The target was an anti-sigma regulatory factor (Ser/Thr protein kinase) from Actinomadura.

Target sequence: MYEIHNDERFPHYRKLLLALEQTRPDRAAVLTRHVLAELNLPYEVAQRAEQFAYELLLNAYQHTTGVDLASVGDGPLPRHVRLEVGTVDLPDRTYVRVAVYDQGDPRDFQWSSARRGLTFIRGYAPHYGCEAASPYGKVVWAQI

Starting binder sequence: MVKFKMENPSDSPLDKAIKSILENVAKELDEKGIKDDDIKVIIEIEDPKGNSSTARVRIYLEKN

This is the structural model for those sequences.
């Protein structure tokens, strides 16, 4: 995790493409891929962002509810879970940012979860992090 | 089949592009067997340059 960019808690999106609230991870992932397919980016970027959106939302919902989402799959979703997908200009290039906001405490978040999804994000995302995010609680994000 | 409904649709090129994206999403969700459980999905797309003419599109899953 690369945390020397404090301003990255509040990114200056070049373009905010998608914002979803209270959306199941499988639907959000498909939406993310299709919205990004309209950009002039390598198609692998859209596929990875799709997986990031899925895994970050799944993690947020499982940690917010305290139960395995597979057992809660038909139940109501927490109101205060928000996905944002956009582009961010950094000095070296433009990145696609996938960020999930929830009401959790950032100090309780662990990238070393037993779930493989967070491990894949760490392996494929050159930038990722978890910070406090007002007013929601925390943001967990990845950029590619 | 999942069907999206755009709030305040127009004939603008942006709204036509969004409609096309949503039609492709609905087709893929249907092919994957993903059924809508009466959950409202809100999609908001903004121009990050802060132009006041930037459209915010809210999209709902229609209930069966």
């Amino acid at each position: 995790m690369y945390e020397i960019h404090n301003d990255e808690r509040f990114p200056h999106y070049r373009k905010l493409l998608l914002a979803l609230e209270q959306t199941r991870p499988d639907r959000a992932a498909v939406l993310t891929r299709h919205v990004l397919a309209e950009l002039n980016l390598p198609y692998e970027v859209a596929q990875r962002a799709e997986q990031f959106a899925y895994e970050l939302l799944l993690n947020a919902y499982q940690h917010t509810t305290g139960v395995d989402l597979a057992s809660v799959g038909d139940g109501p979703l927490p109101r205060h879970v928000r996905l944002e997908v956009g582009t961010v200009d950094l000095p070296d290039r433009t990145y696609v940012r996938v960020a999930v906001y929830d009401q959790g405490d950032p100090r309780d978040f662990q990238w070393s979860s037993a779930r493989r999804g967070l491990t894949f994000i760490r392996g494929y995302a050159p930038h990722y992090g978890c910070e406090a995010a007002s007013p929601y609680g925390k943001v967990v994000w990845a950029q590619i | 089949m999942v069907k999206f409904k755009m709030e305040n649709p127009s004939d603008s090129p942006l709204d036509k592009a969004i409609k096309s994206i949503l039609e492709n999403v609905a087709k893929e969700l249907d092919e994957k067997g993903i059924k809508d459980d009466d959950i409202k999905v809100i999609i908001e797309i903004e121009d990050p340059k802060g132009n006041s003419s930037t459209a915010r599109v809210r999209i709902y899953l229609e209930k069966n």

All structures and binding outcomes here were computational predictions, and none was measured.

Design 1 combined V41->A and I42->T in the binder's second strand. V41 had grazed target L20, T23 and L31, and I42 had grazed A19, L20 and E21. Predicted binding was greatly improved, and this became the working design. The binder shifted, T42 formed a backbone hydrogen bond with target A19, and binder E44 gained a salt bridge to target K15. Smaller side chains may have let the strands pair more closely, though the swaps were not separated here.

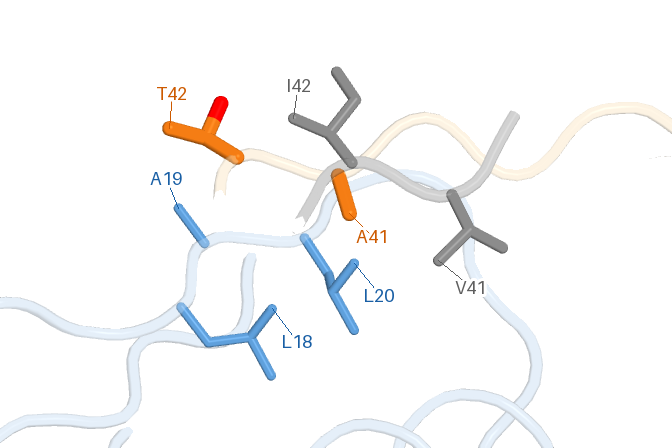
V41->A and I42->T near target L18, A19 and L20, with the old binder laid onto the new pose, old side chains gray, new ones orange and target residues blue. Only one of the repeated predictions is pictured each time, with dashes for its possible hydrogen bonds; only those that persist from model to model count as bonds in the text.

Design 2 made I21->R and V25->K in the binder's first helix. I21 had packed against target H34, V35 and E38, and V25 against L31 and H34. The pair was computed to be very unfavorable, and no reliable pose emerged. Burying long, charged side chains against this partly hydrophobic helix face was probably costly.

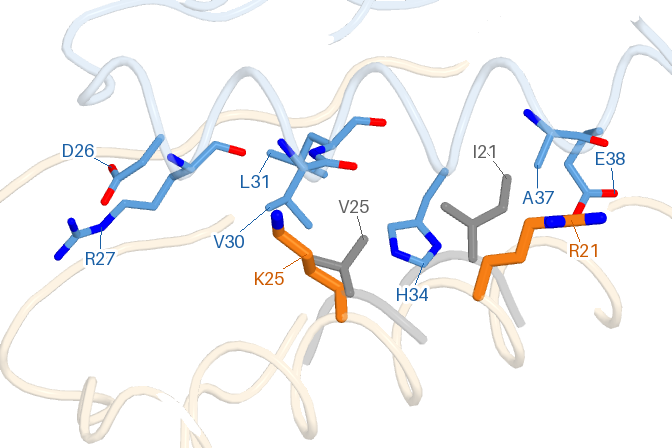
I21->R and V25->K laid onto the earlier pose, near target V30, L31, H34 and E38.

Design 3 tried K35->L in a binder loop, where the lysine's backbone had hydrogen-bonded to target R27. It was predicted to bind much worse, with no dependable placement. Leucine could make the same backbone bond, so that contact did not explain the loss.

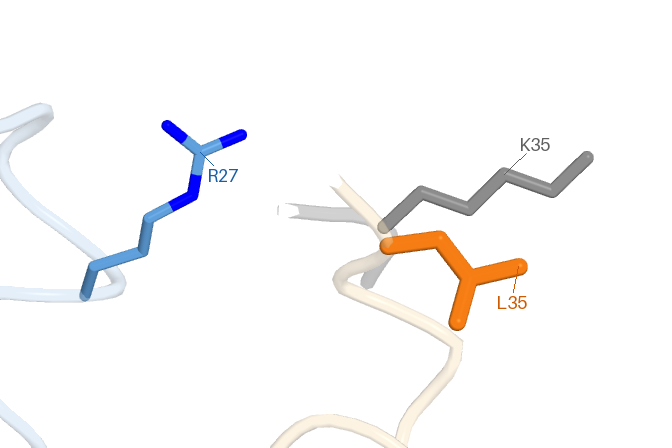
K35->L beside target R27.

Design 4 restored the original isoleucine with T42->I, at the position whose backbone paired with target A19. The result was a large predicted loss. The backbone bond survived, but the binder shifted. Threonine itself therefore seemed to matter alongside A41, perhaps because its smaller, polar side chain suited the strand pairing.

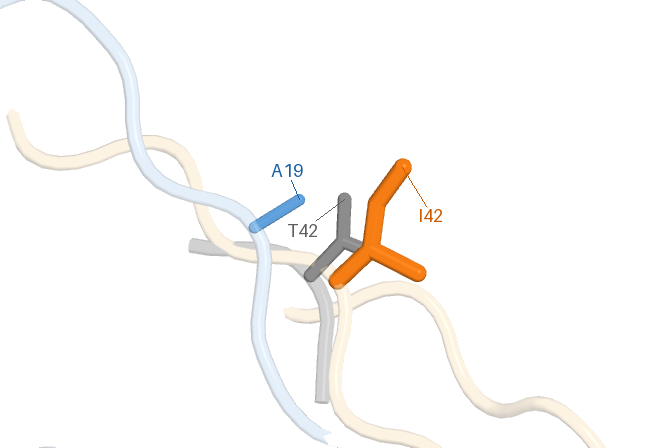
T42->I beside target A19.

Design 5 paired I21->M with T42->I. Binder I21 had rested on target H34, V35 and E38, while T42 had bonded to A19. Predicted binding was sharply reduced. M21 kept H34 and V35 but lost E38, and I42 only brushed A19 in a shifted pose. Since T42->I was already unfavorable alone, methionine's own effect remained unclear.

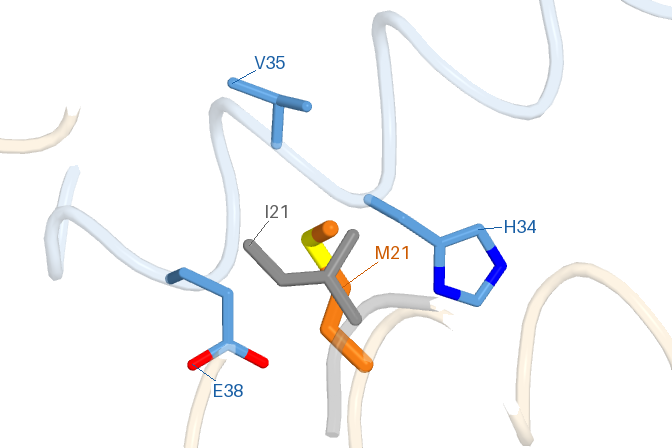
I21->M near target H34, V35 and E38.

Design 6 introduced I34->L in the binder's loop and I39->F in its second strand. Both isoleucines had packed on target R27, and I39 also on T23. The swaps were expected to hurt badly, and the complex could not be modelled with confidence. Both kept hydrophobic character, so shape or bulk was a likelier cause.

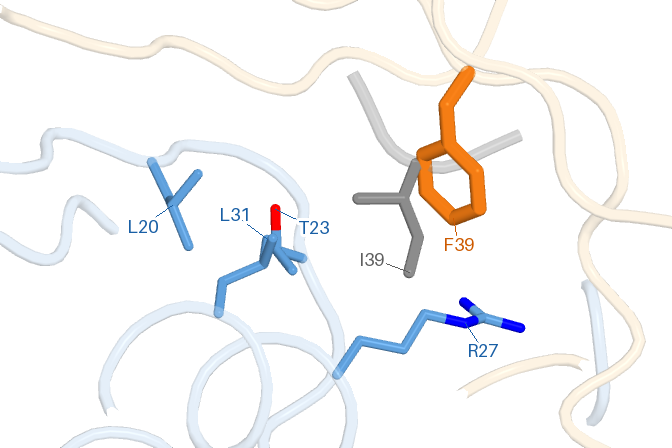
I39->F near target L20, T23, R27 and L31.

Design 7 carried N24->A and I34->V. Binder N24 had lightly touched target H34, and I34 had leaned on R27. It was predicted to bind far worse and had no trustworthy pose. Shortening either side chain might have removed useful contact.

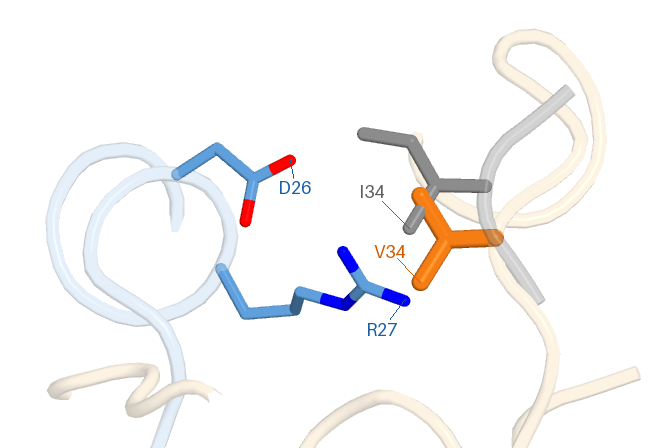
I34->V laid onto the earlier pose, beside target D26 and R27.

Design 8 combined D37->S and E44->L. The binder's loop residue D37 had no consistent partner, whereas E44 had packed and formed a salt bridge with target K15, and its backbone had bonded to L17. The combination was computed to be strongly unfavorable, leaving the pose uncertain. Leucine could not supply the salt bridge, a plausible cause, although both swaps removed negative charge.

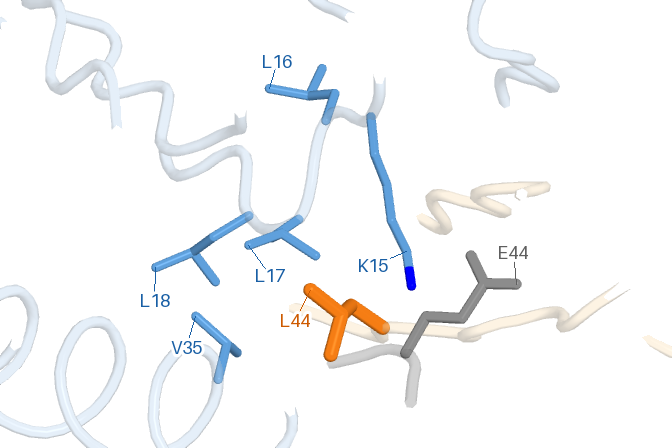
E44->L near target K15, L16, L17, L18 and V35.

Design 9 joined T42->I with S52->P in the binder's third strand. T42 had paired with target A19, and S52 had skimmed K15. A large predicted loss followed, without a reliable complex. T42->I could have been enough, and proline, lacking a backbone NH, may also have disrupted the binder's sheet.

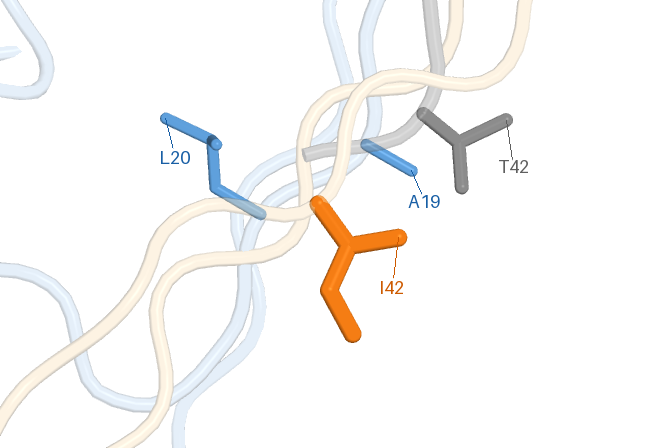
T42->I laid onto the earlier pose, beside target A19 and L20.

Design 10 made the single swap E46->D in the binder's second strand, where glutamate had packed on target K15 and formed a salt bridge with it. Predicted binding was greatly reduced. Aspartate kept both interactions, while binder I59 lost its packing on target L31. The local contacts offered little explanation, though aspartate's shorter reach and poorer fit in strands may have contributed.

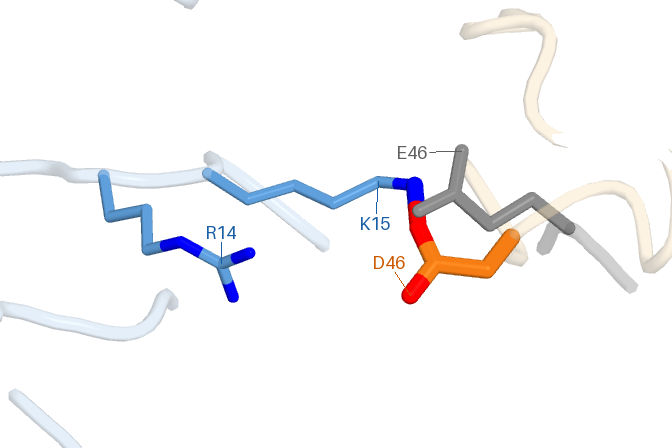
E46->D beside target R14 and K15.

Design 11 tried E28->W in the binder's helix. E28 had packed on target V30, formed a salt bridge with R33 and hydrogen-bonded to H34, while lying near the like-charged E50. The swap was expected to hurt severely, and no convincing pose was found. Tryptophan presumably sacrificed the charge pairing and crowded the neighboring helix.

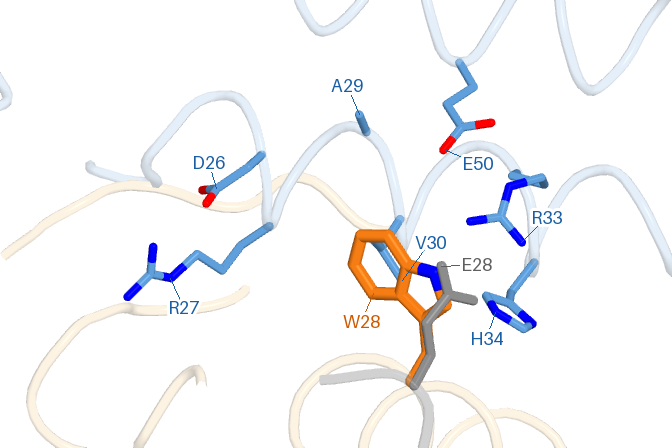
E28->W laid onto the earlier pose, near target V30, R33, H34 and E50.

Design 12 lengthened a binder helix residue with N24->Q. The asparagine had made only glancing contact with target H34. This design was predicted to bind much worse and could not be placed reliably. So light a contact did not account for the result.

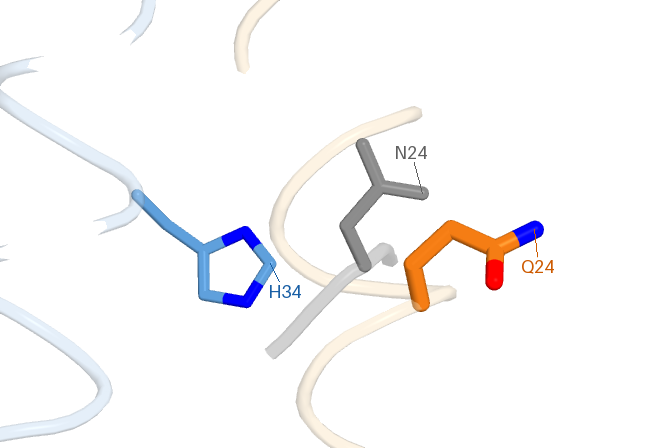
N24->Q laid onto the earlier pose, beside target H34.

Design 13 made K40->P and T42->N in the binder's second strand. K40 had brushed target A19, L20 and E21, and T42 had bonded to A19. Predicted binding was reduced. N42 retained the backbone bond and P40 grazed target L20 and T23, but binder E44 lost its salt bridge to target K15. Proline and asparagine both favor strands less than the residues they replaced, so either may have loosened the pairing.

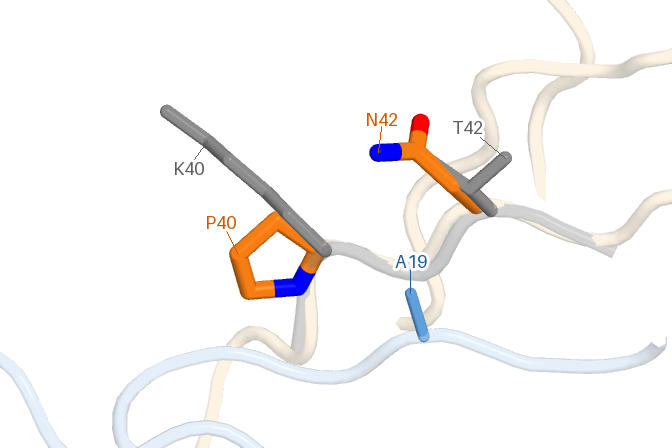
K40->P and T42->N near target A19.

Design 14 combined A41->P and S52->H. Binder A41 had lightly contacted target L18, A19 and L20, and S52 had just reached K15. The pair was computed to be highly unfavorable, with the binding arrangement unresolved. Proline beside the pairing residue T42 may have distorted the strand, but histidine could not be ruled out.

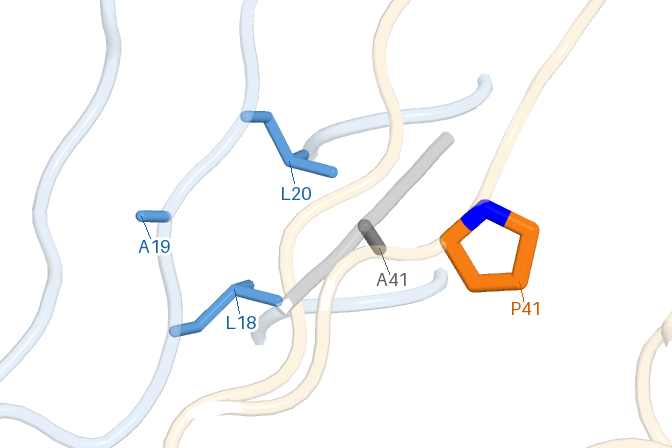
A41->P laid onto the earlier pose, near target L18, A19 and L20.

Design 15 reversed a binder charge with K40->E, where lysine had skimmed target A19, L20 and E21. This gave a predicted gain and became the working design. E40 touched the same residues just as lightly. Elsewhere, binder N24 and I45 gained packing on target H34 and Y13, respectively, while I43 and E44 lost packing on V35 and K15. With no new partner for E40, the benefit was probably indirect.

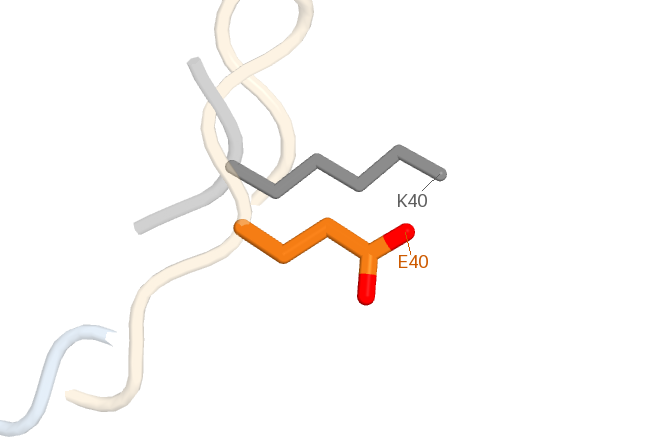
K40->E, with no target residue close enough to be drawn.

Design 16 brought together K35->L and P48->F in separate binder loops. K35 by then had no persistent target contact, and P48 had packed on target H12. The pair was expected to help, and both swaps were kept. L35 packed on target R27, while F48 spread across H5, N6, H12, Y13 and R14. The aromatic ring's broader contact was an attractive explanation, especially as K35->L alone had been a large predicted loss. That was before K40->E, however, so the credit could not be assigned.

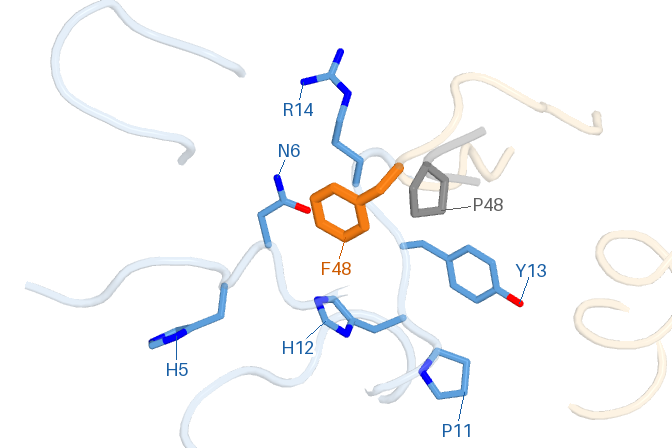
P48->F among target H5, N6, P11, H12, Y13 and R14.

Design 16 was the best overall, carrying K35->L, K40->E, V41->A, I42->T and P48->F. It had a confidently modelled interface and was predicted to bind far better than the starting binder.

Final binder sequence: MVKFKMENPSDSPLDKAIKSILENVAKELDEKGILDDDIEATIEIEDFKGNSSTARVRIYLEKN

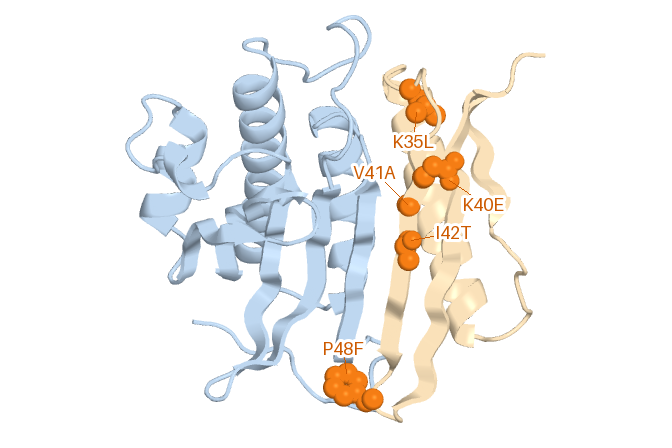
The final complex, with the target pale blue, the binder pale orange and side chains that differ from the start shown as orange spheres.

The predictions favored a binder that engaged both the target's helix and its strand. Along the helix, this meant hydrophobic binder I21 and V25 against target L31, H34 and V35, asparagine at 24 beside H34, and acidic E28 pairing with R33. Target R27 was surrounded by the aliphatic binder residues L29, I34, L35 and I39, with a salt bridge from D36.

Along the strand, the predictions favored backbone pairing from binder T42, E44 and E46 to target A19, L17, K15 and R14. The preferred side chains were alanine at 41, threonine at 42 and glutamate at 40, 44 and 46, with E46 finally forming a salt bridge to target R14. Beyond the strand, the best design placed aromatic F48 against the target's loops around H12 and Y13.

The predictions argued against isoleucine at binder position 42, glutamine at 24, tryptophan at 28 and aspartate at 46, and against leucine at 35 as a lone swap in the design that still had K40. On the weaker evidence of paired swaps, they also disfavored positive charges at 21 and 25, reshaping I34 or I39, leucine at 44 and prolines within the strands.